Fitting a minibinder to NADPH-dependent ferric-chelate reductase

An arginine on a glycine-rich loop is the most distinctive residue of this site on the target, NADPH-dependent ferric-chelate reductase. The site also holds several more arginines and lysines, along with leucines and phenylalanines. The binder has 65 residues, with two helices joined by a loop.

Target sequence: MNNAKSGFTLARRPLELRFRTLTLAAREWIAPDFVRVRLTGSDLAGFDSLGADDHMRLFFVDAPTDSVEELRAAPSREYTPLAWGEDWLDVEFAVHGDEGVAAPWAATAPLGSVVGVGGPRGSLVLEGEPDGWLLAGDETAIPAIRRFAARIPAGVPARIAIEVRGAEHELALDAPVPVEWIHRGGAPAGSVLTEFLGALAEADRPGEAPFVFVAAESSIVKPGRALLERWGVDTAQAIVKGYWKRGEAEYHAPH

Starting binder: LQELIDQLEENMYEFEDLFEEFVDVAQNGVDTEDQRFWLAYIMEEMEETLQRIMELMRRLREALQ

Modelled complex:
């Protein structure tokens, strides 16, 4: 397979690595199990994130602290920065039940709670203009999908597929094509998205050398890689990742 | 048996990703407290992943007996 004629590359770019102490300023539920929070603080001066699926690590304490050492030692999870300004940073959380530390914090922590934020530690940056796009994932990938979708020019072939629990869990996502919402209902996470990816034939490939982003519960990696092979997409020009794993509250996602 | 092989492959990819991240961060330097903290943090993640790989290999050996 030869993708030498693709119009883009994925390039690693360094970022200034910082540990920041921020404050939970606001919370907005945008779907029954999906919440957007706003973090604030002067430590955000100079914050940047160059790649749409960049990850920063949030450190969650269960009691107030002034100690950076306590924050650095606290349980932590990775999240994609959604949007930011001079002194604010938005983050979206998928809230699947009560597992782990992050979902309960995002759902119930009092406003004014302190949180540690490390990174992003570096970026994988899409440079150039893909002639097609596939963006696919579950709720955990929505922030990255929002950021990638903002890069899609009008008229370029694209498909955006997002697995959520049901129709009431769909949300607004600004994109040049309609989102194909996939409803898992009571089925295992990733199983219906796996079927969707498996049904994509060679003729369904958007463009000749598309950018492919696939991120969801870890079982998606194998069908995602199978899609790359079926479409002749070089793994160096795609992102296929597990963002979480069923039954593992402390799953470490690949970067 | 196939489930164990799939899990091993997944963790091998994770280890490779962590190592690439370690190299990227190290190229920024090791001069600040934040840089050293993050390098140590990534090393711990690599060690945890390596321990999982070793355990999966042990289970695979047992399953082949």
């Amino acid at each position: 397979m030869n993708n030498a004629k693709s119009g883009f590359t994925l390039a690693r770019r360094p970022l200034e690595l910082r540990f920041r102490t921020l404050t939970l300023a606001a919370r907005e539920w945008i779907a029954p199990d999906f919440v957007r929070v706003r973090l604030t603080g002067s430590d955000l001066a100079g914050f940047d994130s160059l790649g749409a699926d960049d990850h920063m690590r949030l450190f969650f304490v269960d009691a107030p602290t002034d100690s950076v050492e306590e924050l650095r030692a606290a349980p932590s999870r990775e999240y994609t920065p959604l949007a930011w300004g001079e002194d604010w940073l938005d983050v979206e959380f998928a809230v699947h039940g009560d597992e782990g530390v992050a979902a309960p914090w995002a759902a119930t922590a009092p406003l004014g709670s302190v949180v540690g934020v490390g990174g992003p530690r570096g970026s994988l940056v899409l440079e150039g203009e893909p002639d097609g796009w596939l963006l696919a994932g579950d709720e955990t990938a929505i922030p990255a999908i929002r950021r990638f979708a903002a890069r899609i020019p009008a008229g370029v072939p694209a498909r955006i597929a997002i697995e959520v629990r049901g129709a009431e869990h769909e949300l607004a996502l600004d994109a040049p094509v309609p989102v194909e919402w996939i409803h898992r209902g009571g089925a295992p996470a990733g199983s219906v998205l796996t079927e969707f990816l498996g049904a994509l034939a060679e003729a369904d490939r958007p463009g000749e050398a598309p950018f492919v982003f696939v991120a969801a519960e870890s079982s998606i990696v194998k069908p995602g890689r199978a899609l790359l092979e079926r479409w002749g997409v070089d793994t160096a020009q795609a992102i296929v990742k597990g963002y979480w794993k069923r039954g593992e509250a402390e799953y470490h996602a690949p970067h | 048996l196939q489930e164990l092989i799939d899990q091993l492959e997944e963790n091998m990819y994770e280890f490779e990703d962590l190592f690439e991240e370690f190299v990227d961060v190290a190229q920024n330097g090791v001069d600040t407290e934040d840089q050293r903290f993050w390098l140590a943090y990534i090393m711990e993640e690599m060690e945890e992943t390596l321990q999982r790989i070793m355990e999966l290999m042990r289970r695979l050996r047992e399953a082949l007996q």

Each mutant is made from the best binder so far, the incumbent, and compared with it. All structures and outcomes here are computed, so every verdict comes from a model and none from an experiment.

After E33S+D34N, how well does this binder bind?

Prediction: Probably about as well as before. The starting design cannot be placed reliably on the target, so there are no old contacts to compare. In the mutant's second helix, N34 hydrogen-bonds to the backbone of target L17 and F19, while S33 grazes target R72. Neither mutation is kept.

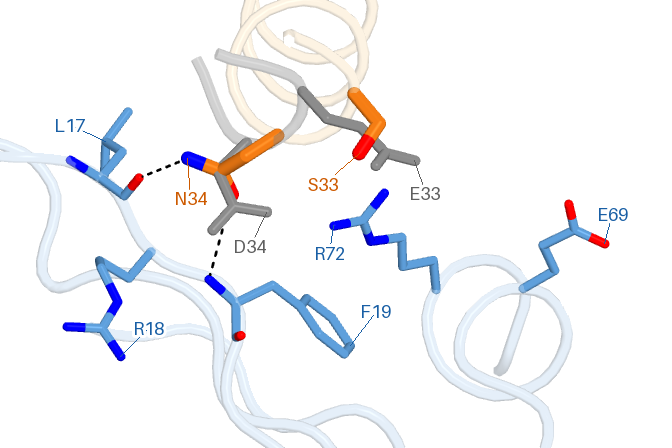
E33S+D34N near target L17, F19 and R72, with old side chains gray, new ones orange and target residues blue. In every panel, a dashed line is a polar contact in that particular model; a bond that most other predictions lack is treated as absent in the text.

Is E14K+E20N likely to gain or lose affinity?

Prediction: Likely neither. The first helix loses two acids and gains a lysine, but the binder's placement stays uncertain, leaving no contacts to interpret. The starting design remains the incumbent.

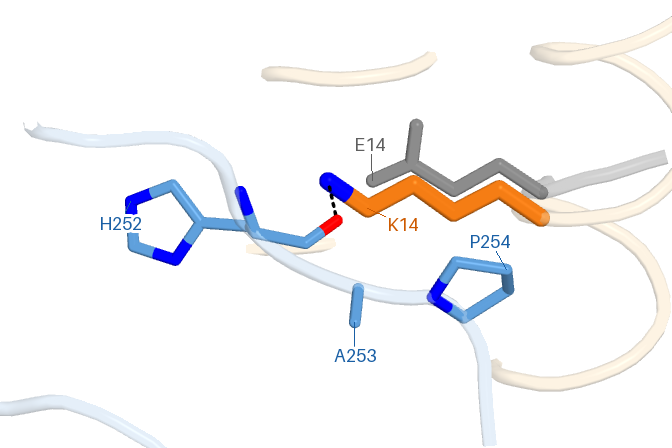
E14K with target H252, A253 and P254.

Where does W38H+Y41A stand relative to the incumbent?

Prediction: Behind it. Two large aromatics on the second helix give way to a smaller polar ring and a methyl group. Losing nonpolar surface may be the cost, but neither design has a dependable pose to show it. Both mutations are dropped.

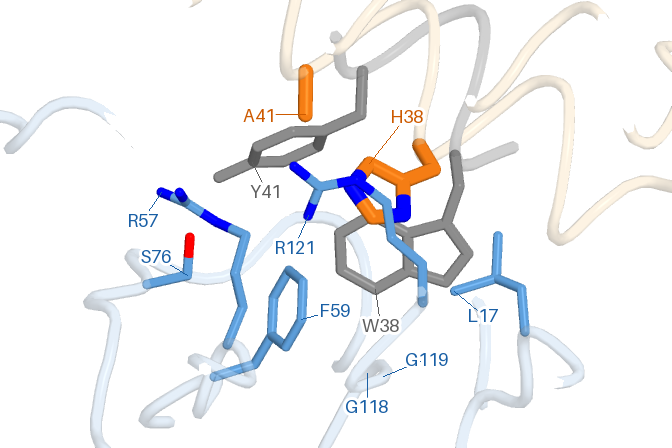
W38H+Y41A with target L17, R57, F59 and R121.

How well does the binder bind after F37W?

Prediction: Probably much as it did. A larger ring at this second-helix position leaves the docking unresolved, and the mutation is set aside.

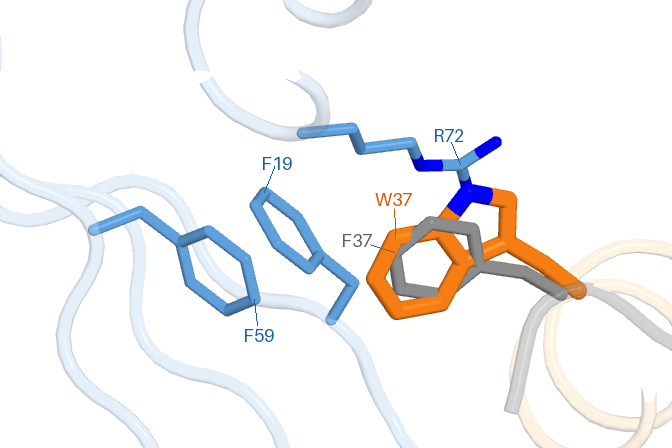
F37W with target F19, F59 and R72.

Should W38M raise or lower affinity?

Prediction: It is likely to raise it. The binder now takes a defined position, with M38 on its second helix resting against target L17, G118 and R121. A slim, flexible, nonpolar chain plausibly fits against these loops more easily than a broad, rigid tryptophan. This mutant becomes the incumbent.

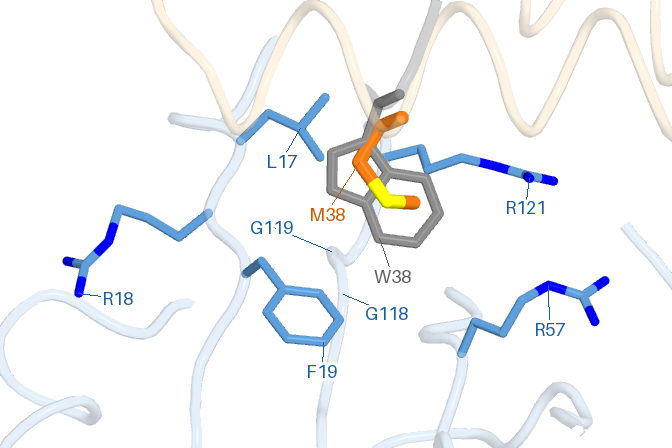
W38M with target L17, G118 and R121.

How does E21Q+I42T compare with the incumbent?

Prediction: It comes out ahead. On the first helix, E21 forms a salt bridge with target R121 and a hydrogen bond to target H55, but lies near the target's negative E78. Neutral Q21 hydrogen-bonds to that arginine and presumably escapes the repulsion. On the second helix, T42 only brushes target R121, where I42 presses against it. Binder D17 also gains a salt bridge to target K241, and binder D24 meets target G122. Both mutations are kept, and neither can be credited alone.

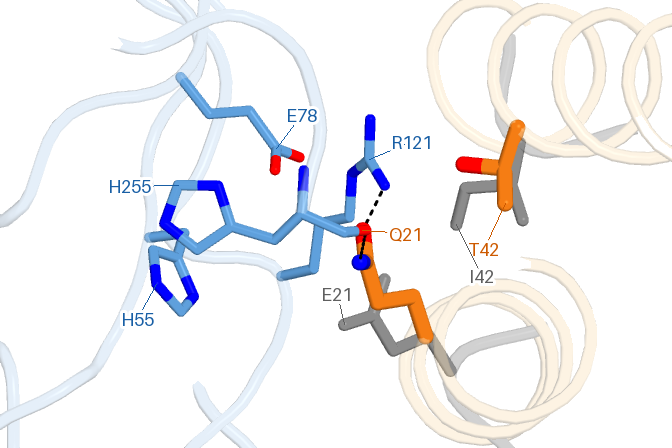
E21Q+I42T with target H55, E78 and R121.

After E9Y+N28F+E45W, how well does the binder bind?

Prediction: Probably less well than before. Y9 on the first helix makes fuller contact with target K222 than E9 does. In the binder's loop, F28 lies against target P14, L15 and E16, whereas N28 lies against target L17. On the second helix, W45 reaches target H252 and A253 but gives up E45's salt bridges to target R57 and R121. That loss may outweigh any relief from removing an acid near target E78, though the mutations are not separated. Binder D24 also leaves target G122. The incumbent stays.

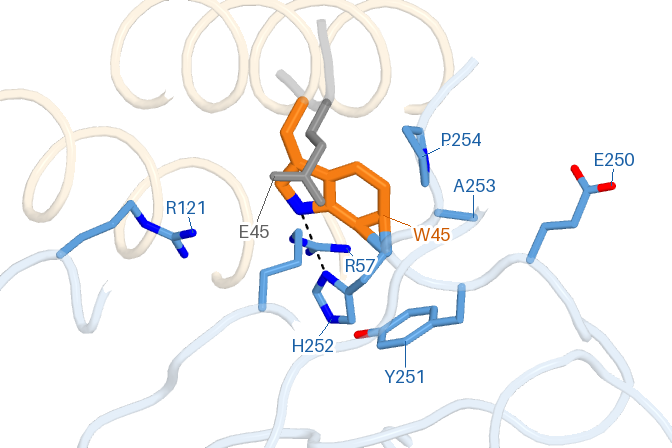
E45W with target R57, R121, H252 and A253.

Is N11L+L18N likely to gain or lose affinity?

Prediction: Likely to lose it. Both positions are on the first helix. Before and after, position 11 skims target K245 and position 18 has no consistent partner, so their contacts do not explain the result. Asparagine in place of leucine may weaken the helix. Elsewhere, binder D24 parts from target G122 and binder D34 loses its salt bridge to target R18. The pair is discarded.

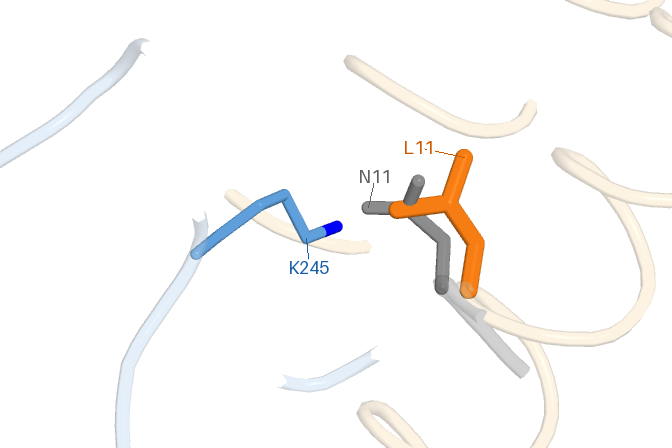
N11L with target K245.

Where does F37W+Y41F stand against the incumbent?

Prediction: Ahead of it. Like F37, W37 nestles against target F19, F59 and R72. F41 keeps the ring contacts with target R57 and F59 but lacks Y41's hydrogen bonds to target R57 and S76. This patch may reward aromatic surface more than a hydroxyl. Binder E10 gains a salt bridge to target K245, while binder D17 sits less snugly on target K241. F37W alone is neutral in the starting design, but that different background cannot apportion the credit here. Both mutations carry forward.

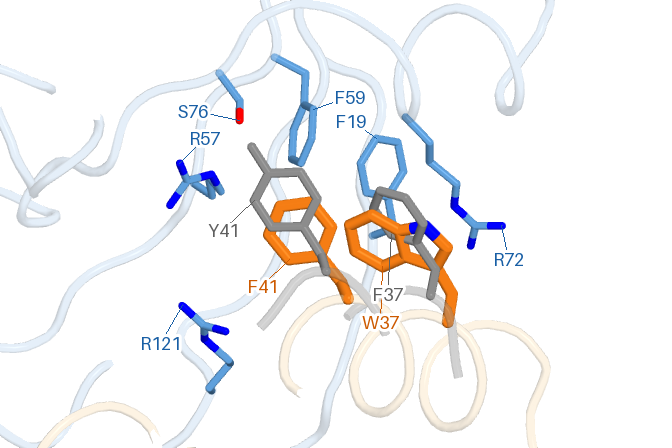
F37W+Y41F with target F19, R57, F59, R72 and S76.

With E9L+E20N+V30Q, how well does the binder bind?

Prediction: Probably better than before. In the binder's loop, V30 has no lasting contact, whereas Q30 lies against target L17 and hydrogen-bonds to its backbone. That amide is a plausible source of the gain, though it is not tested alone. On the first helix, N20 still touches target R12 without E20's salt bridge, and position 9 is unengaged either way. Binder D6 settles against target K222, binder Y13 hydrogen-bonds to target R225, and binder M38 trades target R121 for target R18. All three mutations join the incumbent.

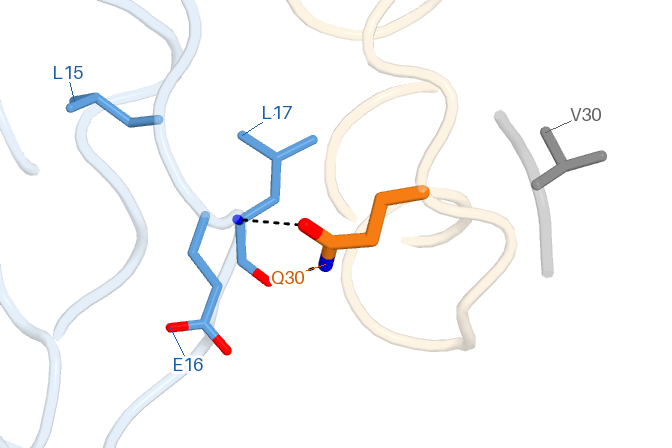
V30Q with target L15, E16 and L17, the old binder overlaid on the new pose.

Should D6K+D17N+M38A raise or lower affinity?

Prediction: It is likely to lower it sharply. The first helix loses the salt bridges from D6 to target K222 and from D17 to target K241, and neither replacement finds a stable partner. M38 spans target L17, R18, G118 and G119, but A38 reaches only the leucine. The binder shifts, and its Y13 leaves target V221 and R225. Lost charge pairing and lost bulk may both contribute. None of these mutations is kept.

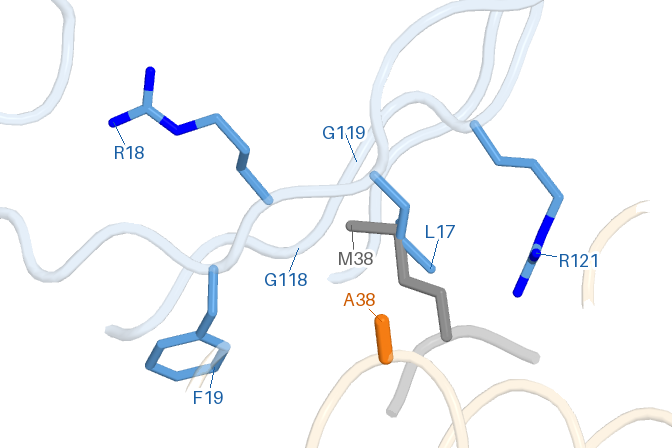
M38A with target L17, R18, G118 and G119.

How does D34E+W37E compare with the incumbent?

Prediction: It falls far behind. Binder D34 forms salt bridges with target R18 and R72 and hydrogen-bonds to the backbone of target F19, while binder W37 covers target F19, F59 and R72. Neither glutamate holds a contact, and the binder docks differently. The longer acid may misfit at 34, and a charge probably suits the aromatic patch poorly, but their shares are unknown. The incumbent stands.

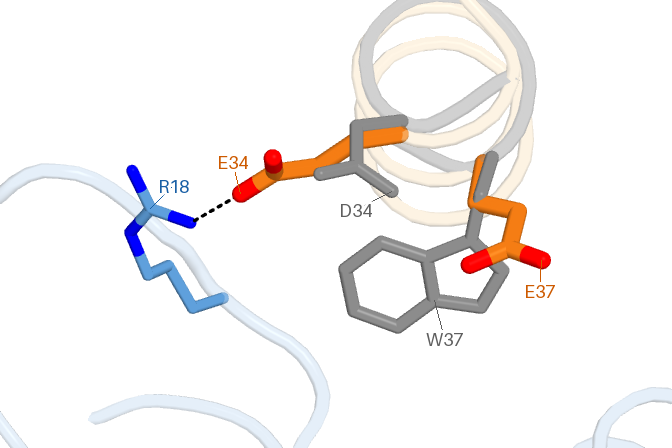
D34E+W37E with target R18, the old binder overlaid on the new pose.

After E48Y, how well does the binder bind?

Prediction: Probably far less well. E48 on the second helix only grazes target H252, yet with tyrosine there the binder can no longer be placed reliably. So light a contact does not explain the loss. E48 is retained.

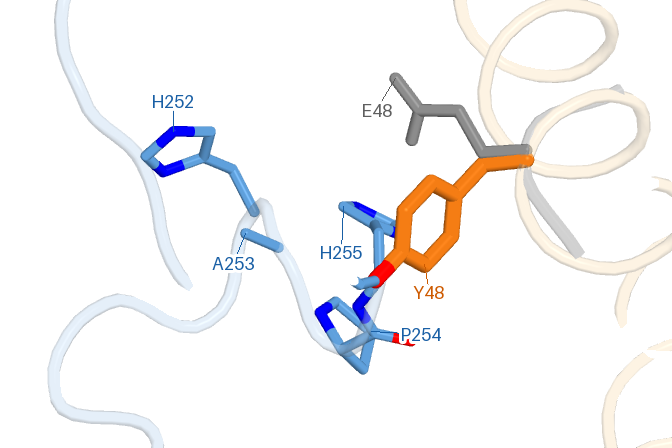
E48Y with target H252, A253, P254 and H255, the mutant overlaid on the earlier design's pose.

Is V25L+N28F likely to gain or lose affinity?

Prediction: Likely to lose a great deal. V25 on the first helix touches target L17 and R121, while L25 keeps only the leucine. N28 rests on target L17 and hydrogen-bonds to the backbone of target L15, whereas F28 merely brushes target P14. The binder shifts: its D17 pairs with target R12, its D6 loosens from target K222, and its Y13 leaves target V221 and R225. Both mutants containing N28F are predicted to lose, which suggests that a small polar residue fits here, although neither isolates it. The pair is dropped.

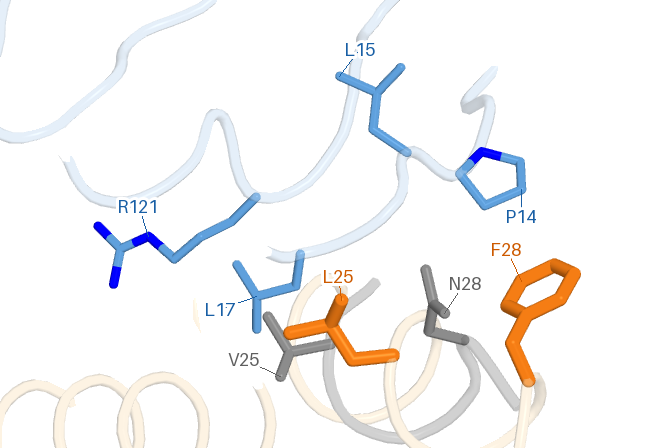
V25L+N28F with target P14, L15, L17 and R121.

Where does Q35E stand relative to the incumbent?

Prediction: Far behind it. Q35 on the second helix lies against target L17, which E35 hardly reaches. Binder N28 and Q30 also lose their hold on that leucine, including Q30's backbone hydrogen bond, though binder M38 regains target R121. Since the two side chains are nearly the same size, the likely cause is a charge placed beside a nonpolar residue. Q35 stays.

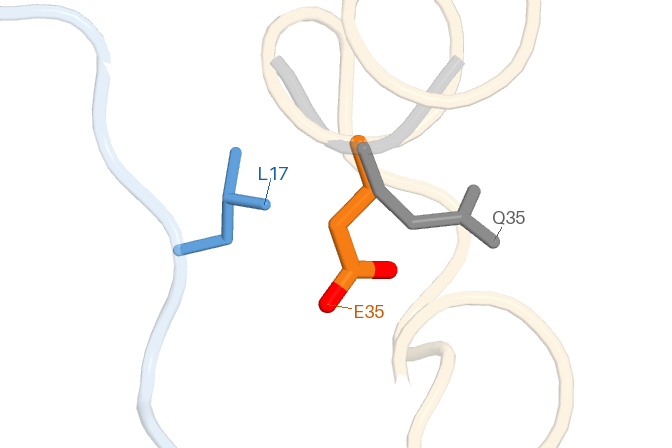
Q35E with target L17.

The best design overall carries E9L+E20N+E21Q+V30Q+F37W+W38M+Y41F+I42T. It is predicted to bind far better than the start, with a confidently modelled interface.

Final binder: LQELIDQLLENMYEFEDLFNQFVDVAQNGQDTEDQRWMLAFTMEEMEETLQRIMELMRRLREALQ

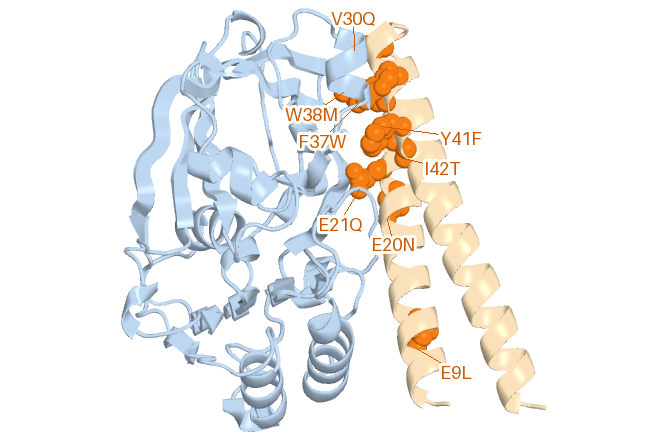
The final complex, with the target pale blue, the binder pale orange and side chains that differ from the start as orange spheres.

The predictions favor a nonpolar center on the binder's second helix: flexible methionine at 38 against target L17 and the glycine-rich loop, and aromatic rings at 37 and 41 around target F59. Of the kept mutations, only W38M shows its benefit alone. Around target L17, they favor compact V25 and neutral amides at 28, 30 and 35, with N28 and Q30 hydrogen-bonding to the target's backbone.

They also favor acids facing the target's positive charges: binder D6 at target K222, D17 at target K241, D24 at target R12, E33 and D34 at target R72, D34 also at target R18, and E45 at target R57 and R121. Binder Q21 and T42 add neutral hydrogen bonds to target R121, and binder Y13 holds target V221 and R225. The predictions argue most directly against glutamate at 35 and tyrosine at 48. From combined mutations, they also discourage shrinking 38, enlarging 25 and 28, putting glutamates at 34 and 37, and removing the acids at 6, 17 and 45.